Client: The target is a bacterial acylphosphatase: MSTDGKTIRVVIRGRVQGVSYRAWTKKQADRHGVAGWVRNLPDRTVEALFSGPAEAVDALLAACRRGPFAARVDGIEVSEEAEPAPGAGFNIRA

The starting nanobody, numbered sequentially along its chain, is: QVQLQESGGGLVQAGGSLRLSCAASGSGYIIDNMGWYRQAPGKQRELLASITSDGRTYYADSVKDRFTISRDNAKNTVYLQINSLKPEDTAVYYCNSGADDESGWDDEYWGQGTQVTVSS

Structure prediction before any mutation:
């Protein structure tokens, strides 16, 4: 674990459900070594928590602004969280 | 493949109510968020209400006091109770659902729509 860890909560808006955004995000998170989770919200946004080395979290966030090919990302709301993700790994959750 | 079938539309007097149903069928998939959109002639399709598989809901401000969404996960069916109907609620109402294979690789499905017509 990096000593310069960072945890952010994000809400991703646009055409982001039904385009495999969650699976794509998990692949990106695993590649960057970022822990956390991603889920679909009922208002048709995607919510995630990214926790890990600050550089890796920033890289994952930048990737999420692009998203998978079929997605159209219109914006991302970012909040910093005080507490890191509760475990290792990155999971898709309900 | 997932198929969505709406029912429950029709003609109703202003102030009346309807209950719309949408059943999802298909195998090998998990049904995720289910929801309702509508489209009036000459207007863009608008999201009205949605419900997640664990029961969390969303309502558009224009309908939140009059519409109630619910779901029966055992039947993969979503319901929309639409009360205090007004002529401006006249539209085709569409069911929408996501479905995935448990890995988050999903697709989006739409029903054919059910007409709701509110007379004054």
């Amino acid at each position: 674990m990096s000593t310069d860890g960072k945890t952010i909560r994000v809400v991703i808006r646009g055409r982001v459900q039904g385009v495999s955004y969650r699976a794509w995000t998990k692949k990106q998170a695993d590649r960057h070594g970022v822990a956390g989770w991603v889920r679909n919200l009922p208002d048709r946004t995607v919510e995630a928590l990214f926790s890990g080395p600050a550089e890796a979290v920033d890289a994952l966030l930048a990737a999420c602004r692009r998203g998978p090919f079929a997605a159209r990302v219109d914006g991302i709301e970012v909040s910093e969280e005080a507490e890191p993700a509760p475990g290792a790994g990155f999971n898709i959750r309900a | 493949q997932v198929q969505l079938q709406e029912s429950g539309g029709g003609l109703v007097q202003a102030g009346g109510s309807l209950r719309l149903s949408c059943a999802a069928s298909g195998s090998g998939y998990i049904i995720d968020n289910m929801g309702w959109y509508r489209q009036a002639p000459g207007k863009q399709r608008e999201l009205l209400a949605s419900i997640t598989s664990d029961g969390r809901t969303y309502y558009a401000d224009s309908v939140k006091d009059r519409f109630t969404i619910s779901r029966d996960n055992a039947k993969n069916t979503v319901y929309l109770q639409i009360n205090s109907l007004k002529p401006e609620d006249t539209a085709v109402y569409y069911c929408n659902s996501g479905a995935d294979d448990e890995s988050g690789w999903d697709d989006e499905y739409w029903g054919q729509g059910t007409q709701v017509t509110v007379s004054s």

Consultant: The structures and binding effects here, however plausible, are all computed rather than measured.

Client: In the model, does Gly104Tyr + Asp106Glu in the nanobody's CDR3 tighten or loosen the complex?

Consultant: It loosens the modelled complex greatly, leaving no reliable pose. In the starting design, Asp106 hydrogen-bonds to the backbone of the target's Gly18, Val19 and Ser20 and forms a salt bridge with its Arg22, while Gly104 only grazes the surface. Glutamate may be too long for that network, or tyrosine too bulky to replace glycine.

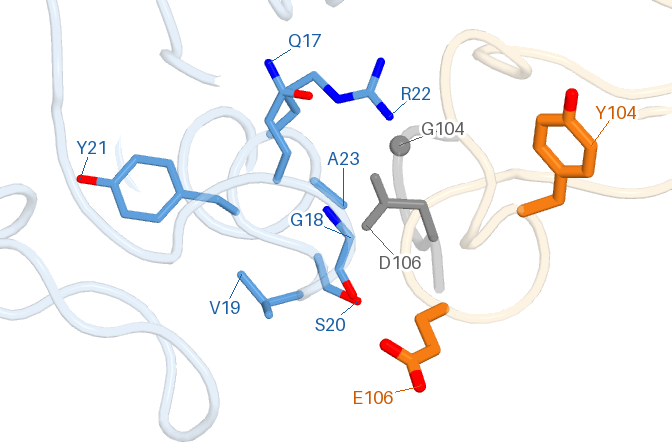
Gly104Tyr + Asp106Glu beside target residues Gln17 to Ala23, with old side chains gray, new ones orange and the target's residues blue. In every panel, a dashed line is a polar contact in that particular model; the text counts only contacts that most of the models share.

Client: What verdict would you give Arg56Ser + Asp106Asn?

Consultant: Very unfavourable; predicted binding falls steeply, with no dependable pose. Arg56, in CDR2, rests against the target's Pro42, though close to the like-charged target Arg39. Serine shortens that reach, while asparagine keeps Asp106's shape but lacks the charge that pairs with target Arg22. Either change could be responsible.

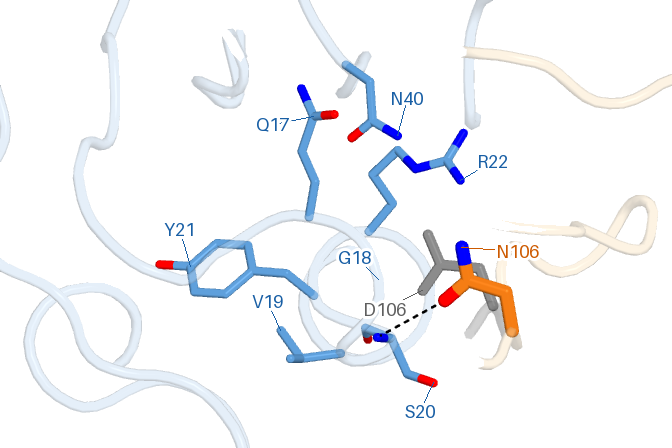
Asp106Asn with the target's Gly18, Val19, Ser20 and Arg22.

Client: Is Tyr58Lys + Gly104Asp an improvement or a regression?

Consultant: A large predicted regression, and the model cannot place the mutant with confidence. Tyr58, in CDR2, lies against the target's Pro42 and Asp43. Lysine might complement Asp43, but it gives up a flat ring suited to covering proline. Aspartate at 104 may also restrict a loop that needs glycine's flexibility.

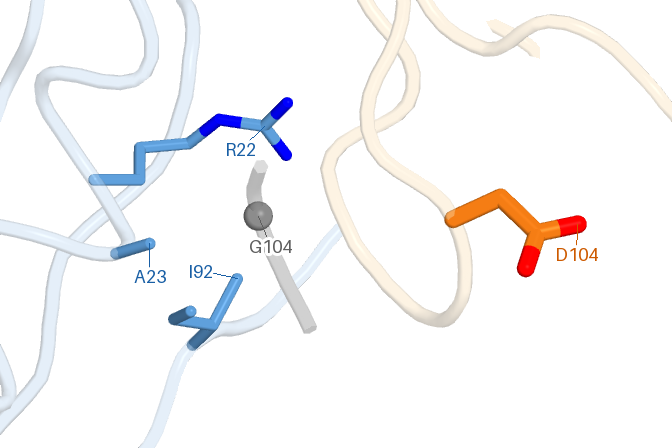
Gly104Asp laid onto the earlier design's pose, near the target's Arg22, Ala23 and Ile92.

Client: Predict the consequence of Glu102Leu + Trp105Gln for target engagement.

Consultant: Probably stronger engagement, so this mutant becomes the current lead. In CDR3, Trp105 lies across the target's Ser20, Ala23 and Lys27; the smaller glutamine keeps to Ser20 and adds a hydrogen bond to it. Position 102 has no persistent contact either way. Elsewhere, the target's Arg44 gains a hydrogen bond from the nanobody's Tyr37 and a salt bridge from its Glu108. The loop may settle differently, though neither mutation can take sole credit.

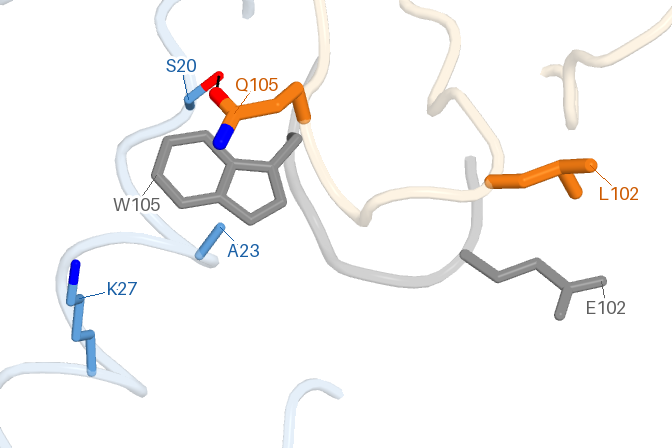
Glu102Leu + Trp105Gln with the target's Ser20, Ala23 and Lys27.

Client: Quick sanity check on Asp54Asn: gain, loss, or wash?

Consultant: A predicted gain, and it joins the current lead. This CDR2 residue just brushes the target's Ala94 before and after, so the contacts don't explain it. The mutation removes a negative charge at almost constant size, which may suit a spot beside the end of the target chain.

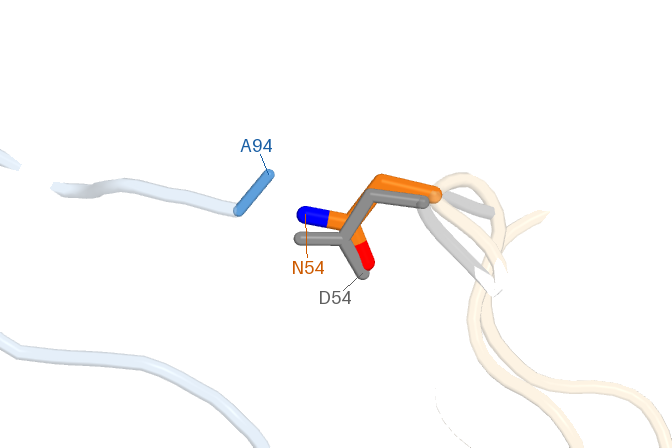
Asp54Asn beside the target's Ala94.

Client: Assume Ser50Asp + Arg56Tyr is introduced. Is binding predicted to drop?

Consultant: Yes, predicted to drop sharply, with no trustworthy pose. In the current lead, CDR2's Ser50 sits against the target's Pro42 and hydrogen-bonds to its backbone. Arg56 now lies along target Arg39 and hydrogen-bonds to the backbone of target Ala94. Aspartate cannot donate a hydrogen bond as serine does, and tyrosine may not reproduce arginine's reach.

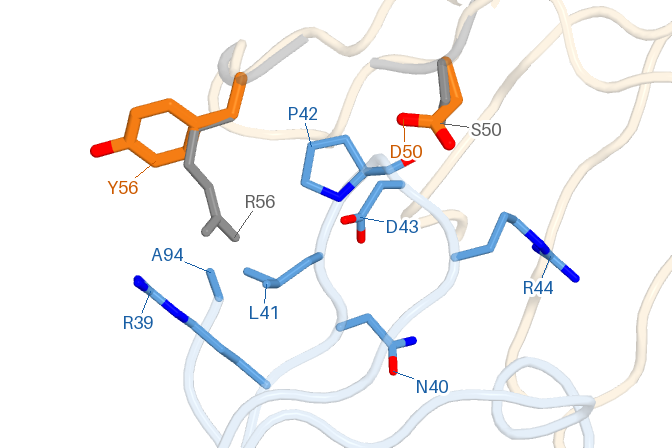
Ser50Asp + Arg56Tyr laid onto the earlier design's pose, with target residues Arg39 to Arg44 and Ala94.

Client: Does Asn96Gln + Asp100Ala tighten or loosen the modelled complex?

Consultant: It tightens it in the prediction, and both mutations enter the current lead. In CDR3, position 96 only skims the target's Arg44 as either amide. Ala100 gives up Asp100's salt bridge with target Arg22, and Asp106 loses its hydrogen bond to target Gly18. Those losses cannot explain a gain, but they suggest that Asp100 is dispensable while the nanobody's Asp32 and Asp106 still pair with Arg22.

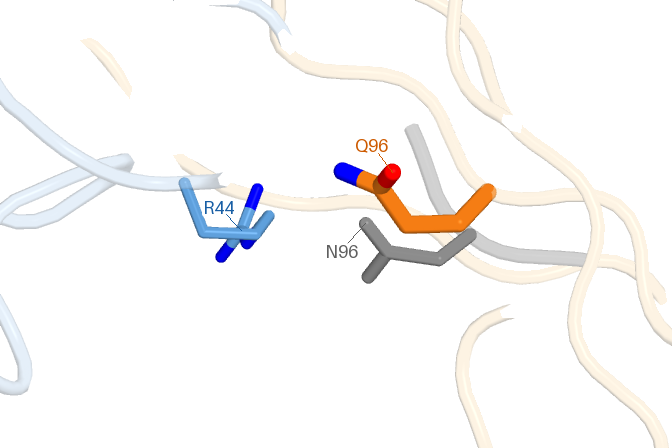
Asn96Gln beside the target's Arg44.

Client: And your verdict on Asn54His + Glu108Ala?

Consultant: Strongly unfavourable; predicted binding goes down and the pose becomes uncertain. Asn54 now sits against the target's Ala94, where histidine adds bulk. Alanine at 108, in CDR3, removes the carboxylate that pairs with target Arg44. The lost salt bridge is a plausible cause, though this mutant doesn't isolate it.

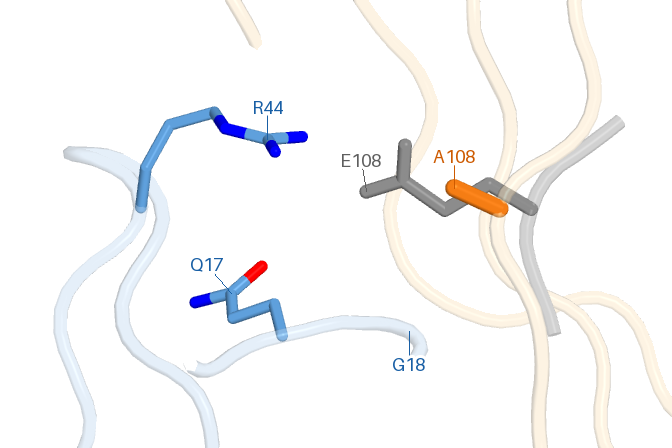
Glu108Ala with the target's Gln17, Gly18 and Arg44.

Client: Against the current lead, is Gln96Leu + Glu108His an improvement or a regression?

Consultant: A severe regression in the model, which finds no convincing placement. Gln96 makes only glancing contact with the target's Arg44, while Glu108 forms a salt bridge with it. Leucine is nonpolar and histidine has no negative charge, so together they probably offer that arginine a poorer environment.

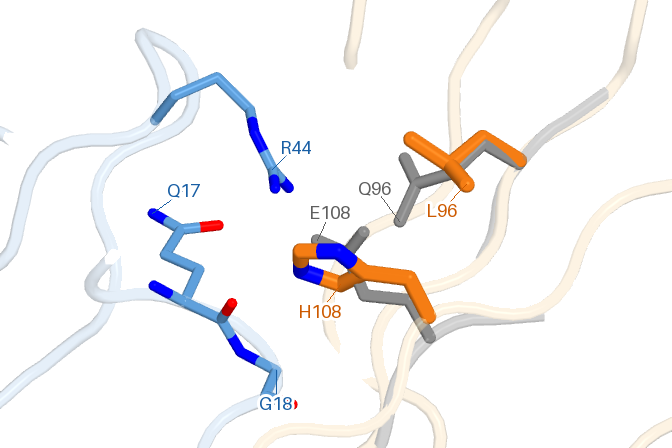
Gln96Leu + Glu108His laid onto the earlier design's pose, near the target's Gln17, Gly18 and Arg44.

Client: What would Thr52Ile do to target engagement?

Consultant: Probably much weaker engagement. Both residues rest against the target's Pro42, so the contacts alone don't account for it. Isoleucine keeps threonine's branching but replaces its hydroxyl with a larger hydrocarbon group. I infer either that space is tight or that the hydroxyl helps hold CDR2 in shape.

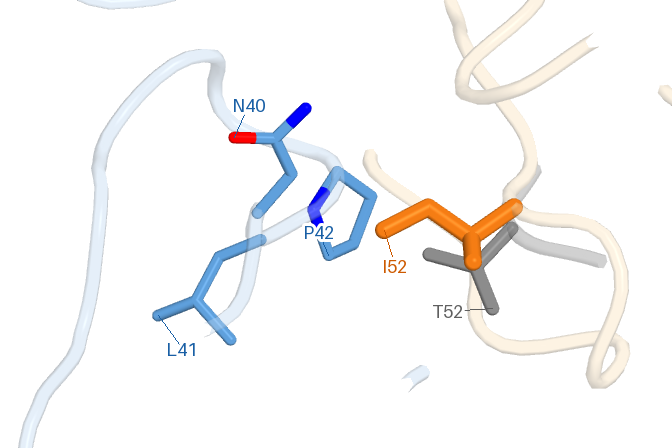
Thr52Ile with the target's Asn40, Leu41 and Pro42.

Client: Asp32Ser: gain, loss, or wash?

Consultant: A large predicted loss. Asp32, in CDR1, forms a salt bridge with the target's Arg22 and a hydrogen bond with its Asn40. The shorter, neutral serine holds no lasting contact with the target. Since this is the only mutation, it is good evidence that the model depends on this carboxylate.

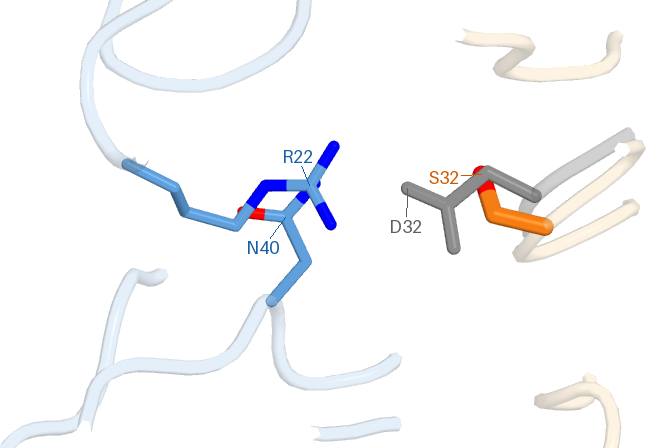
Asp32Ser with the target's Arg22 and Asn40.

Client: With Ser50Met + Ser53Lys, is binding predicted to drop?

Consultant: Yes, it is predicted to drop a long way, and no pose is credible. Methionine removes Ser50's means of hydrogen-bonding to the backbone of target Pro42 and may crowd that loop. Ser53, also in CDR2, scarcely reaches target Ala94, and lysine adds length and charge there. Their effects can't be separated.

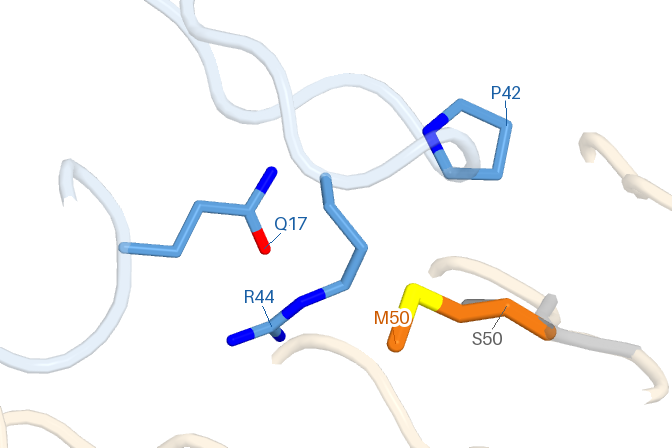
Ser50Met laid onto the earlier design's pose, near the target's Gln17, Pro42 and Arg44.

Client: Does the model have Gly104Ile + Glu108Tyr tightening or loosening the complex?

Consultant: Loosening it considerably, with no well-defined pose predicted. Gly104 only grazes the target's Ala23, but a branched isoleucine could distort CDR3 just ahead of Gln105 and Asp106. Tyrosine at 108 also forfeits the salt bridge with target Arg44.

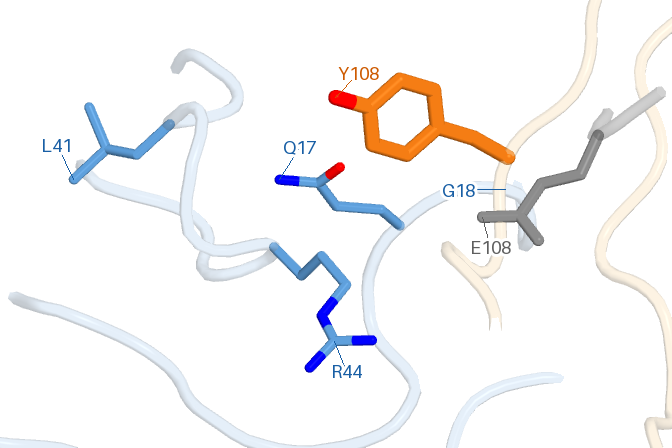
Glu108Tyr with the target's Gln17, Gly18, Leu41 and Arg44.

Client: What is the verdict on Asn54Tyr?

Consultant: Unfavourable; predicted binding goes down. Tyrosine lies against the target's Ala94 just as asparagine does, so its ring finds no new partner. The contacts give no clear reason for the decline. Taken with the aspartate and histidine mutants, it suggests that a small, neutral side chain suits this position.

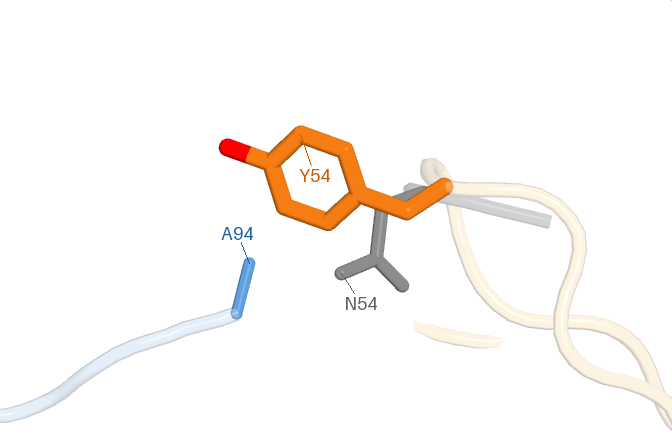
Asn54Tyr beside the target's Ala94.

Client: Would Tyr58Lys + Asp106Ser be an improvement or a regression over the current lead?

Consultant: A major predicted regression, without a reliable pose. Lysine takes away the ring covering the target's Pro42 and Asp43. Serine can hydrogen-bond, but lacks the charge and reach with which Asp106 ties the backbone of target Val19 and Ser20 to target Arg22. Both sites may contribute.

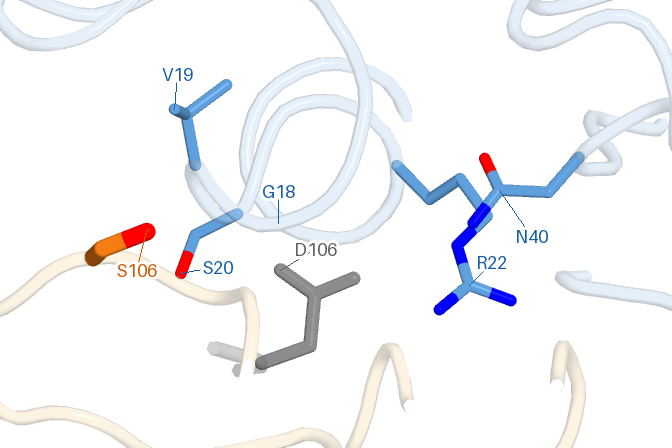
Asp106Ser laid onto the earlier design's pose, with the target's Gly18, Val19, Ser20 and Arg22.

Client: Predict what Ser50Ala + Arg56Ile means for engagement.

Consultant: Probably weaker engagement. Ala50 still touches the target's Pro42 but loses the hydrogen bond to its backbone. Ile56 also rests on Pro42, giving up arginine's contact with target Arg39 and its hydrogen bond to target Ala94. Removing the like-charge pairing apparently doesn't make up for what the two mutations cost.

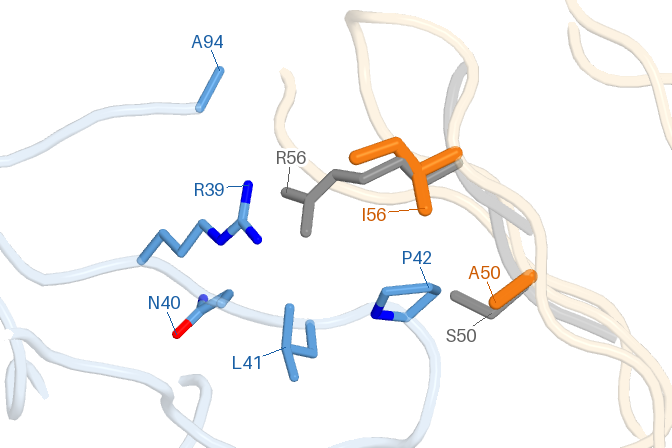
Ser50Ala + Arg56Ile with the target's Arg39, Pro42 and Ala94.

Client: Gain, loss, or wash for Arg56Trp + Asp106His?

Consultant: A heavy predicted loss, and the model settles on no dependable pose. Tryptophan replaces Arg56's flexible reach to the backbone of target Ala94 with a rigid ring. Histidine at 106 is bulkier than aspartate and lacks its negative charge, so it probably suits neither the target's Val19 and Ser20 backbone nor its Arg22.

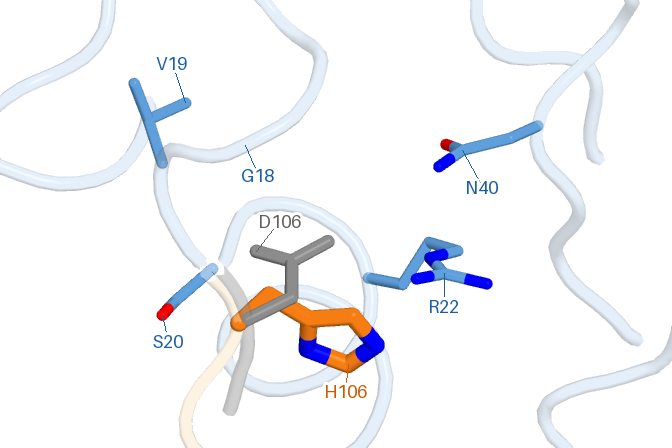
Asp106His laid onto the earlier design's pose, with the target's Gly18, Val19, Ser20 and Arg22.

Client: Assume Ser50Asp + Gly104Glu goes in. Is binding predicted to drop?

Consultant: Yes, predicted to drop sharply, and the nanobody adopts a different pose. Position 50 leaves the target's Pro42, and the aspartate forms salt bridges with target Arg15 and Arg72. Position 104 moves from grazing target Ala23 to lying against target Ile92, Arg93 and Ala94. These new contacts evidently don't compensate for losing the original arrangement.

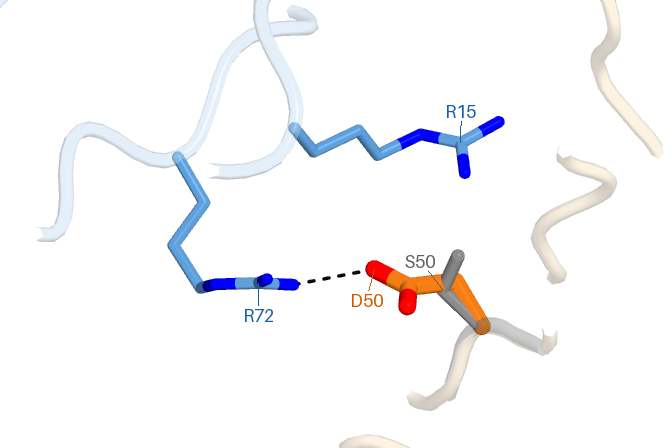
Ser50Asp with the old binder laid onto the new pose, beside the target's Arg15 and Arg72.

Client: Which design comes out best overall?

Consultant: The one carrying Asp54Asn + Asn96Gln + Asp100Ala + Glu102Leu + Trp105Gln. It is predicted to bind far better than the starting nanobody, with a confidently modelled interface. Its sequence is: QVQLQESGGGLVQAGGSLRLSCAASGSGYIIDNMGWYRQAPGKQRELLASITSNGRTYYADSVKDRFTISRDNAKNTVYLQINSLKPEDTAVYYCQSGAADLSGQDDEYWGQGTQVTVSS

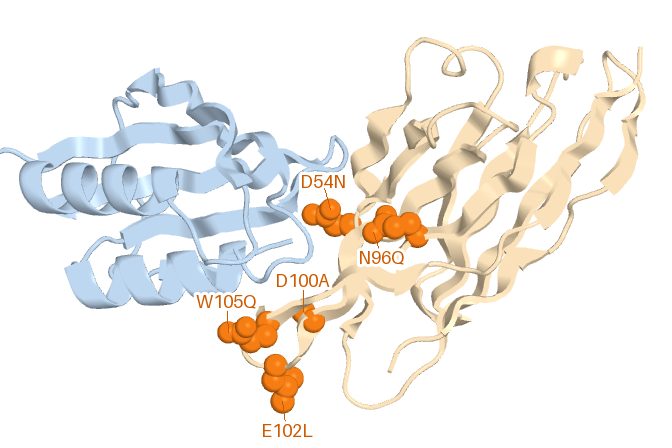
The whole final complex, with the target pale blue, the nanobody pale orange and side chains that differ from the start as orange spheres.

Client: What does this target want from a binder?

Consultant: The predictions favour well-placed carboxylates facing two target arginines. The nanobody's Asp32 and Asp106 pair with Arg22, with Asp32 also bonding to target Asn40 and Asp106 to the backbone of target Val19 and Ser20. Its Glu108 pairs with target Arg44, which framework Leu47 also rests against. Beside Asp106, the polar Gln105 supplies a hydrogen bond to target Ser20.

Around the target's Pro42, the predictions favour a close fit from CDR2: small hydroxyl-bearing side chains at 50 and 52, and an aromatic ring at 58. Near target Ala94, they favour a small neutral amide at 54 and a long hydrogen-bond donor at 56, even with target Arg39 close by.

They argue against removing those three carboxylates, adding bulk at 50, 52 or 54, or replacing Gly104. The evidence is most direct at 32, 52 and 54, since the other positions change only in pairs. Nor does every salt bridge earn its place: the best predicted design does without the one from Asp100.